The target is a DUF4871 domain-containing protein from the Bacillaceae, or possibly a single domain of it. The site is a stretch of β-strands and the glycine-containing loops around them.

Target sequence: MSGCFSEETKDEKAQFVMQNDDSPSYVSEADLKNIDWEKTVTKIGTNGNNDIFGNPNKVGYVGPDLHAKKIDKWLWHFFGKAEGKLTVVAYHQETSMKKPLLTSGYTRDFSGGAMNGADATMPSNVSLPSSGKWALLVYIDEQLFDTLVISVKNKVTE

Starting minibinder, 65 residues: MKYYLSIVPGKDKNGNKYYMVFVDVEKNGEADAVFSYDPEKKELKLLANYKPYDDFPEVVLEKLQ

A model of the two together, with the target as the first chain:
Amino acid sequence: MSGCFSEETKDEKAQFVMQNDDSPSYVSEADLKNIDWEKTVTKIGTNGNNDIFGNPNKVGYVGPDLHAKKIDKWLWHFFGKAEGKLTVVAYHQETSMKKPLLTSGYTRDFSGGAMNGADATMPSNVSLPSSGKWALLVYIDEQLFDTLVISVKNKVTE
Amino acid sequence: MKYYLSIVPGKDKNGNKYYMVFVDVEKNGEADAVFSYDPEKKELKLLANYKPYDDFPEVVLEKLQ
């Protein structure tokens, strides 16, 4: 976000922490309040020989556990949707920060790639900035479709 | 014709190693297919396919060798 950064001179000191809520307007307080922080993702099936983690009959992914600030790749699996506009808003339990999970931004279209009972799949690069529990609010076409709770591991150090 | 591969290592819950292989033919940053590779059995399994390329399995195996 660069709205406050129009001049590089002394006029803009970025000393204060900017809590810029650039998340989509349809993320409601009810969506945040309804998060079940104890219901973390589980294995819900397989694709090939790989485990799919998520919630049954809604959304799952194949991919590694995440570490803070590390970019990884996930293959999303959608059940009951063959295409759509995917938005993933990651909500951090400890800090209440909202972040895009996808490195490309909050929203990306998906279609095709149906496999193993999933009606669609979508590859993505994913990253989150800090460890701990995050709720992934998964919207399809601006409607809350599923909420996944994951634990992000500490940043890997040398 | 060139194939751009992104290879992501992982382990399943039993500790068995696998690799996800994302194939990008057009170099547009979007995968055209995704495979799982079992390095012990040297076996590919298709996880997702967004374009009908018949030679993906051979090309992917060649690059992993």
């Amino acid at each position: 976000m660069s709205g406050c950064f129009s001049e590089e001179t002394k006029d803009e000191k970025a000393q204060f922490v900017m809590q810029n809520d650039d998340s989509p307007s349809y993320v409601s307080e009810a969506d945040l309040k309804n998060i079940d922080w104890e219901k973390t993702v589980t294995k819900i099936g397989t694709n090939g020989n790989n485990d799919i983690f998520g919630n049954p009959n809604k959304v799952g992914y194949v991919g590694p556990d995440l570490h803070a600030k590390k970019i990884d790749k996930w293959l999303w699996h959608f059940f009951g949707k063959a295409e759509g506009k995917l938005t993933v808003v990651a909500y951090h339990q400890e800090t209440s920060m909202k972040k895009p999970l996808l490195t490309s931004g909050y929203t990306r279209d998906f279609s095709g790639g149906a496999m193993n009972g999933a009606d669609a799949t979508m590859p993505s690069n994913v990253s989150l900035p800090s460890s701990g529990k995050w709720a992934l609010l998964v919207y399809i076409d601006e409607q809350l479709f599923d909420t996944l709770v994951i634990s992000v591991k500490n940043k890997v150090t040398e | 014709m060139k194939y751009y591969l992104s290879i992501v290592p992982g382990k399943d819950k039993n500790g068995n190693k696998y690799y996800m292989v994302f194939v990008d033919v057009e170099k547009n940053g979007e995968a055209d297919a995704v495979f799982s590779y079992d390095p012990e059995k040297k076996e590919l399994k298709l996880l997702a396919n967004y374009k009908p390329y018949d030679d993906f399995p051979e090309v992917v195996l060649e690059k992993l060798q």

The binder meets this site with four strands. Its S6, V8, M20 and F22 cover target V62, P64, K73 and P123, while its V34, L47 and A48 gather on target L75. Binder S36 hydrogen-bonds to target N50, and binder Y50 lies against target G112, G113, T121 and P123.

All structures and effects on binding here come from modelling and a computed interface score, not from experiment. Each variant is compared with the template, the best design up to that point. Mutations are always in the binder, and target residues are labelled as such.

## Variant 1

F22→L + A48→M is predicted to weaken binding greatly, and no reliable complex emerges. In the template, F22 spans target K73 and P123, and A48 sits against target L75. Leucine probably covers less of that surface than the ring, while methionine may not fit where a methyl group does. Either could be responsible.

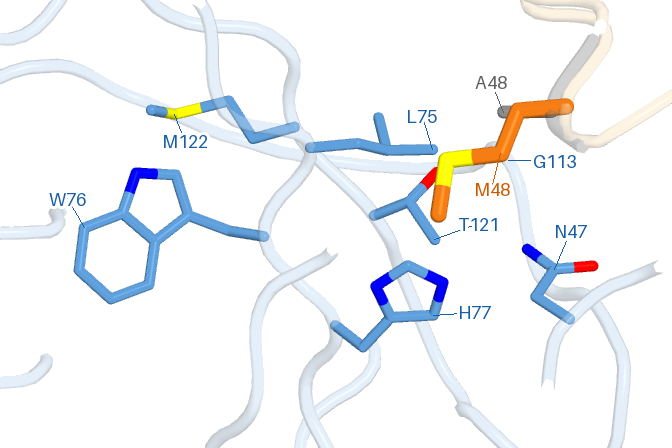
A48→M overlaid on the template's pose near target L75, W76 and T121, with the old side chain gray, the new one orange and target residues blue. In every panel, a dashed line is a polar contact in that particular model; the text counts only contacts that most of the models share.

## Variant 2

G10→I + N49→V + Y50→F is far superior by the score. G10 has no consistent partner, whereas I10 reaches from strand 1 to target N50, G63 and P64. Position 49 only grazes target G113, before and after. F50 keeps the tyrosine's packing but loses its hydrogen bond to target T121. The added nonpolar surface at position 10 is the likeliest explanation, though this variant cannot establish that. All three mutations enter the template.

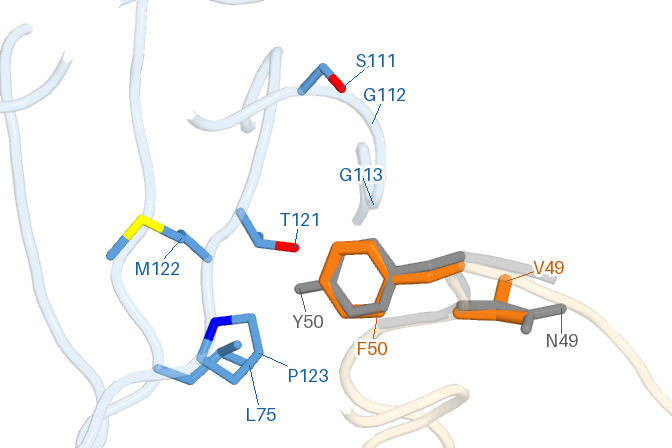
Y50→F and N49→V beside target G112, G113, T121 and P123.

## Variant 3

With V8→D + Y18→S, predicted binding is sharply reduced. D8 still meets target K73 but leaves target P64, and S18 trades packing against target N49 for a hydrogen bond to target N50. Elsewhere, E30 gains a salt bridge to target R108, while K13 loses target D51 and A48 loses target L75. The new polar contacts apparently cannot repay these losses.

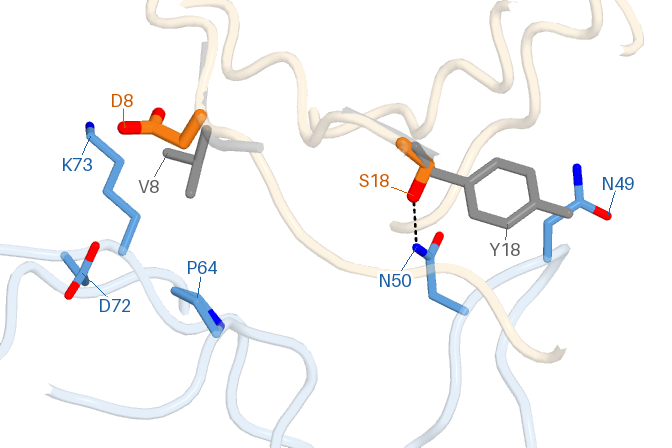
V8→D and Y18→S with target N49, N50, P64 and K73.

## Variant 4

K13→R + L47→F is much inferior by the score, and the binder cannot be placed with confidence. The template's L47 makes a backbone hydrogen bond to target N47 and nestles against target N47 and L75, where a rigid ring may be too bulky. Arginine, meanwhile, preserves a positive charge that in the template lies close to target K43.

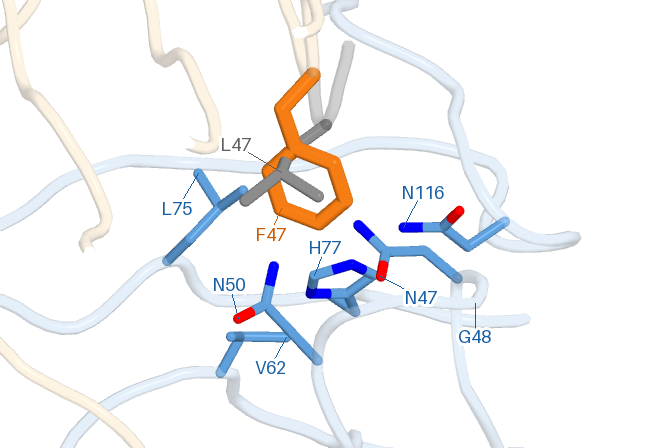
L47→F among target N47, N50, V62 and L75.

## Variant 5

Predicted binding is greatly reduced by S36→N + A48→H, with no dependable pose to inspect. Both mutations enlarge small interface residues. Asparagine may be too long to reproduce the serine's hydrogen bond to target N50, and histidine may crowd target L75.

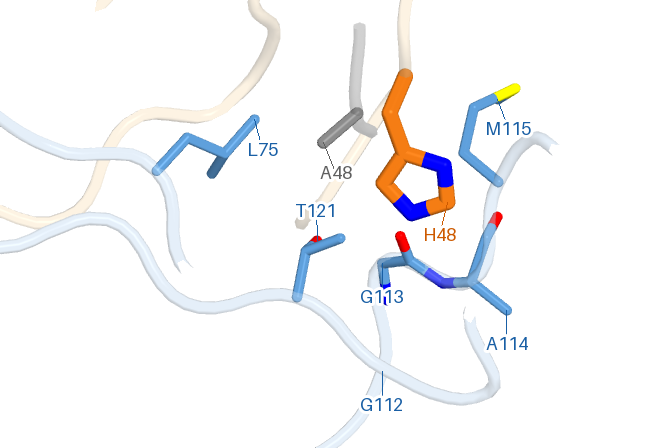
A48→H superimposed on the template's pose, near target L75, G113 and M115.

## Variant 6

D12→K + F22→N + A31→F is predicted to weaken binding severely, leaving the binding mode uncertain. In the template, F22 and A31 share target P123, and D12 just brushes target D51. Losing the ring at position 22 plausibly removes useful packing that a ring at 31 cannot replace, although the charge reversal could also contribute.

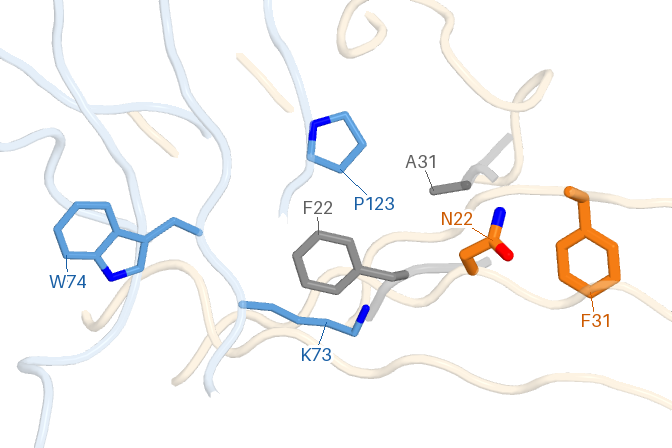
F22→N and A31→F laid onto the template's pose beside target K73, W74 and P123.

## Variant 7

By the score, P9→M + M20→F + A48→G is far inferior, and it yields no convincing complex. P9 hardly meets target P64, so its replacement may act through the shape of strand 1. Phenylalanine may fit target V62 less well than the flexible M20, and glycine removes the methyl group that touches target L75.

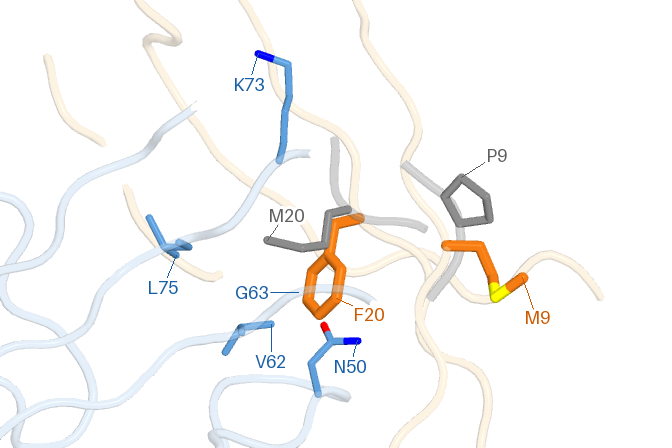
M20→F and P9→M on the template's pose, with target V62, G63 and L75.

## Variant 8

P9→V + L47→N is predicted to weaken binding. Position 9 remains marginal to the interface. The new asparagine hydrogen-bonds to target N47 but gives up the leucine's contact with target L75. S36 also shifts from target N50 to target N49, and K13 loses its bond to target D51. This suggests that position 47 needs hydrocarbon more than additional polar groups.

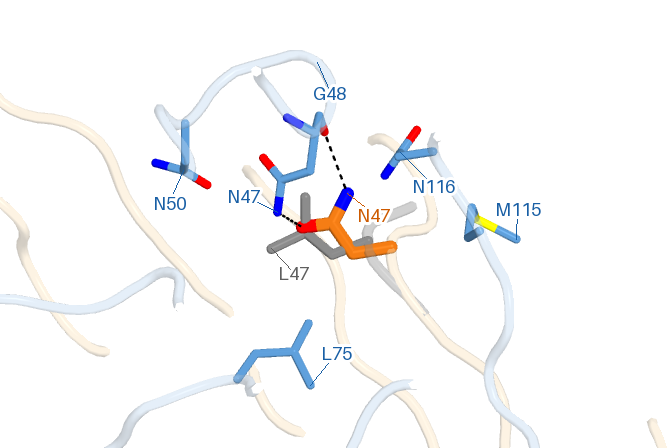
L47→N with target N47, G48, N50 and L75.

## Variant 9

For I10→M + Y18→F + V34→L, predicted binding is heavily reduced, and the modelled placement is unreliable. In the template, I10 lies on target N50, G63 and P64, Y18 on target N49, and V34 on target L75. The mutations are chemically conservative, but two remove β-branched residues, which favor strands and may fit these surfaces more closely.

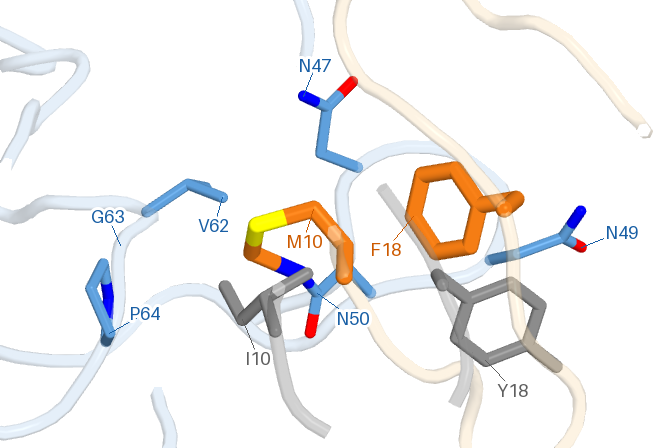
I10→M and Y18→F near target N49, N50, G63 and P64.

## Variant 10

V34→Y + F50→H proves far inferior by the score, without a trustworthy pose. Tyrosine is probably too large for the valine's place against target L75. Histidine also puts a more polar ring where F50 covers target G112, G113, T121 and P123.

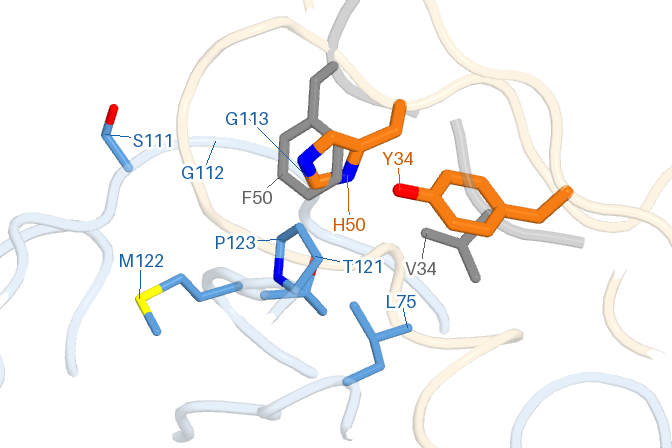
F50→H and V34→Y overlaid on the template's pose near target L75, T121 and P123.

## Variant 11

L46→I + L47→I + F50→I leaves predicted binding essentially unchanged, and the template stays. I47 preserves the backbone hydrogen bond to target N47 and the packing against target L75. I46 only skims target M115, and I50 retains just target P123. The contacts do not explain why these losses cost so little, but a ring at position 50 appears dispensable in this combination.

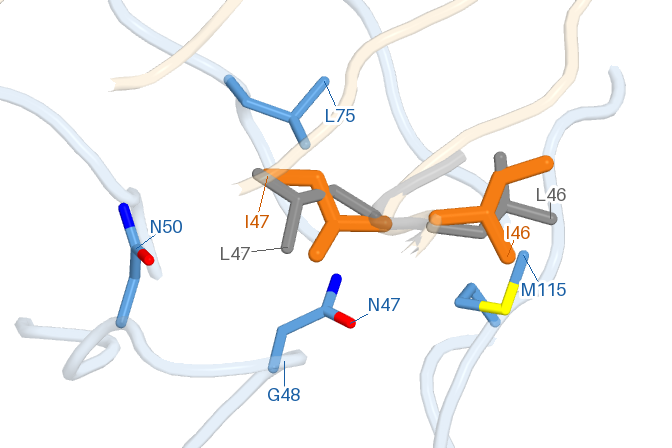
L47→I and L46→I beside target N47, L75 and M115.

## Variant 12

Y18→L + V49→I + F50→R is predicted to weaken binding greatly, and no well-defined complex results. The rings that meet target N49 and target P123 are both removed. Burying arginine's charge on the uncharged patch under F50 could be costly, whereas V49 has little contact to lose.

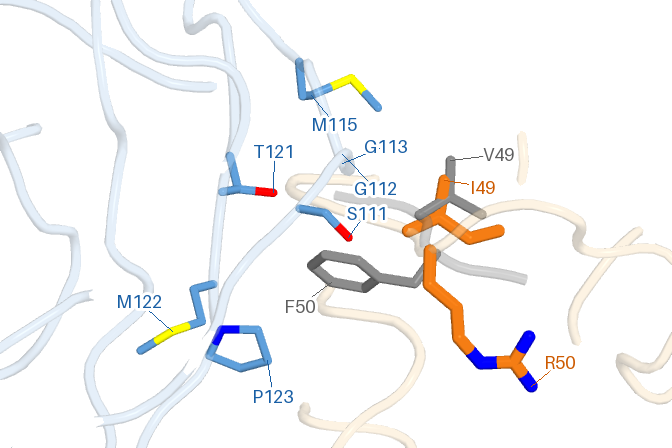
F50→R and V49→I with target G112, G113, T121 and P123.

## Variant 13

Predicted binding is much reduced with K13→Y + A48→L, and the binder's position is unresolved. Tyrosine might disturb the loop that bonds to target D51. Leucine follows methionine and histidine as a larger residue at position 48 in a poorly scoring variant, suggesting little room beside target L75, though none is tested alone.

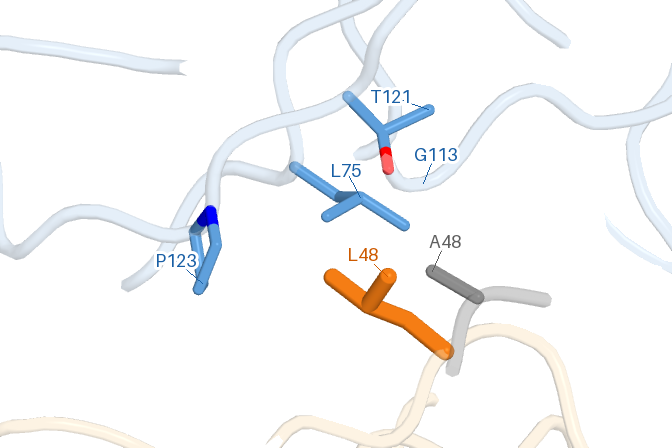
A48→L among target L75, G113, T121 and P123.

## Variant 14

K13→S + K45→I is predicted to strengthen binding. S13 keeps the backbone hydrogen bond to target D51 while removing a positive charge near target K43. I45 stays against target G48 but loses the lysine's contacts with target N49. Elsewhere, E30 forms a salt bridge with target R108, V49 makes a main-chain hydrogen bond with target G113, and F50 leaves target G112. Relief of charge repulsion is a plausible cause, though not an isolated one. Both mutations are carried forward.

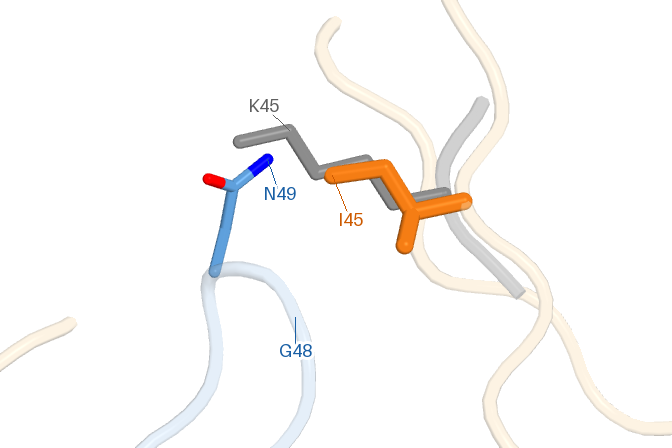
K45→I next to target G48 and N49.

## Variant 15

I45→T + A48→E is far inferior by the score and gives no credible pose. Threonine offers target G48 less nonpolar surface than isoleucine. Glutamate seems the greater liability, since it brings both bulk and charge to the alanine's place against target L75.

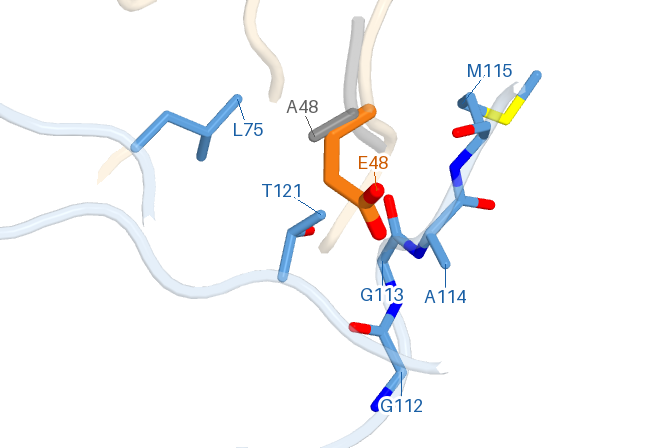
A48→E placed on the template's pose near target L75, G113 and M115.

## Variant 16

With V8→L + S36→D, predicted binding is strongly reduced. L8 still touches target P64 and K73, and D36 hydrogen-bonds to target N49 as well as target N50. F50 regains target G112, while V49 loses its bond to target G113. These contacts do not readily explain so large a drop. Stripping water from the aspartate, or accommodating the longer leucine, may be expensive.

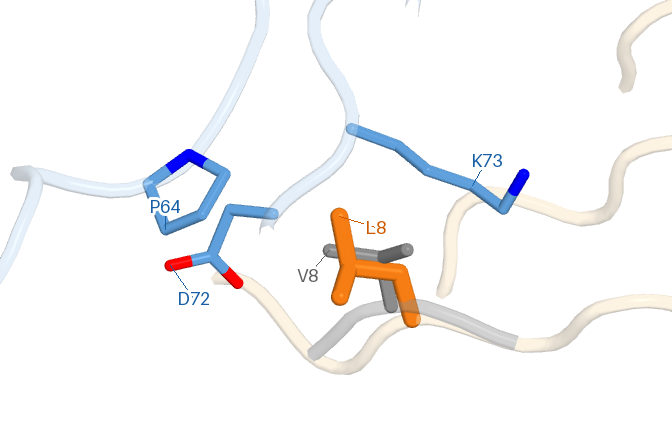
V8→L beside target P64, D72 and K73.

## Variant 17

V8→T + E30→N + S36→Y is predicted to weaken binding severely, and its docking is uncertain. Threonine introduces a hydroxyl where valine meets target P64, asparagine cannot keep the salt bridge to target R108, and tyrosine probably overfills the serine's space by target N50.

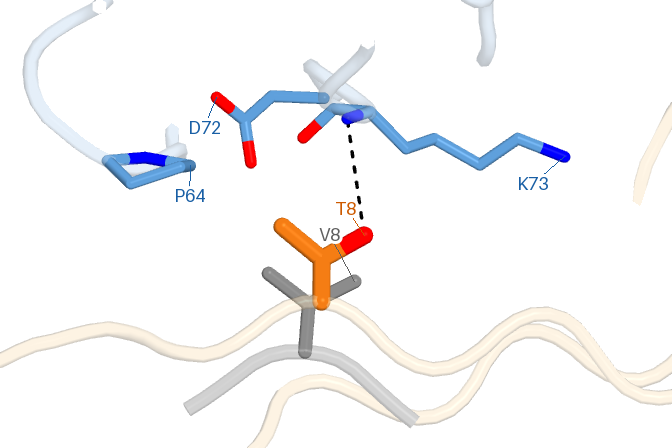
V8→T with target P64, D72 and K73.

## Variant 18

V49→N + F50→Y is about equal to the template by the score, and is not adopted. Y50 recovers target G112 and the hydrogen bond to target T121, while position 49 loses its main-chain bond to target G113. Because this reverses two mutations from variant 2 with little effect, it points to G10→I as the main source of that gain.

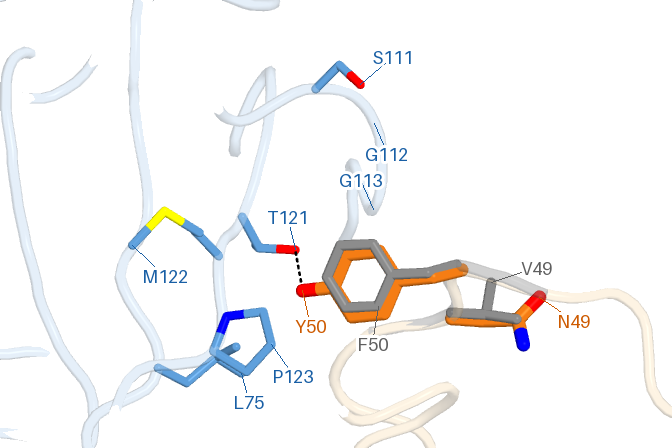
F50→Y and V49→N near target G112, G113, T121 and P123.

## Variant 19

Predicted binding is improved by D12→N + Y19→L. Where D12 only grazes target N49 and D51, N12 hydrogen-bonds to the backbone of target N49. S13 adds a hydrogen bond to target D51, I45 meets target N49 and F50 regains target G112, although V49 loses its bond to target G113. Removing a negative charge near target D51 may let this edge settle. Position 19 has no persistent target contact in either form, but an indirect effect is possible. Both mutations are kept.

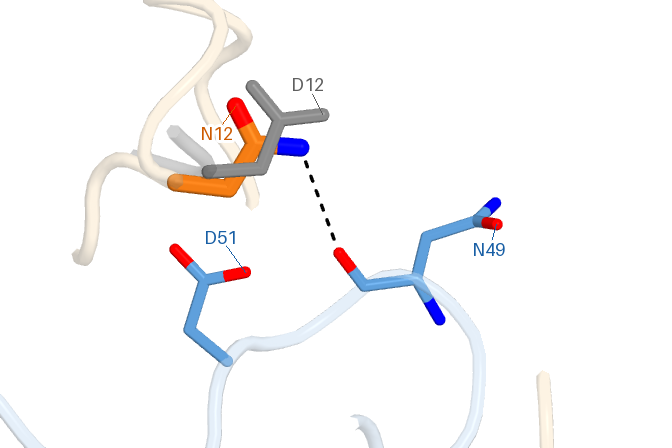
D12→N beside target N49 and D51.

## What the target wants

The best design is variant 19, which carries G10→I + D12→N + K13→S + Y19→L + K45→I + N49→V + Y50→F. It is far superior to the start by the score, and its interface is predicted with confidence.

Final sequence: MKYYLSIVPIKNSNGNKYLMVFVDVEKNGEADAVFSYDPEKKELILLAVFKPYDDFPEVVLEKLQ

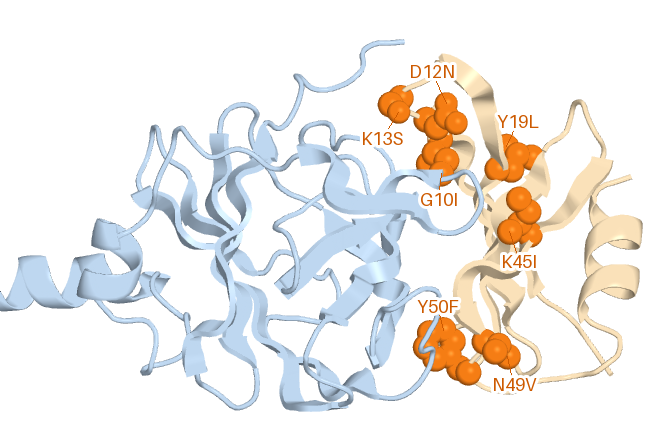
The whole final complex, with the target pale blue, the binder pale orange and side chains that differ from the start as orange spheres.

The predictions favor a closely fitted, largely nonpolar sheet face. Binder V8, I10 and M20 cover target V62, G63 and P64, with isoleucine at position 10 the best-supported gain. Around target L75, they favor valine at 34, leucine or isoleucine at 47, and alanine at 48. Target P123 is served by an aromatic F22, a small A31 and a hydrophobic residue at 50, where phenylalanine, tyrosine and isoleucine all appear acceptable.

Along the polar edge formed by target N49, N50 and D51, the predictions favor neutral hydrogen-bonding residues, namely binder N12, S13 and S36, with Y18 and I45 packing alongside. They argue against extra bulk at 34, 36 and 48, polar replacements at 8, 22 and 47, and like charges near target K43 or D51. Since every variant combines mutations, these preferences for individual positions remain inferences.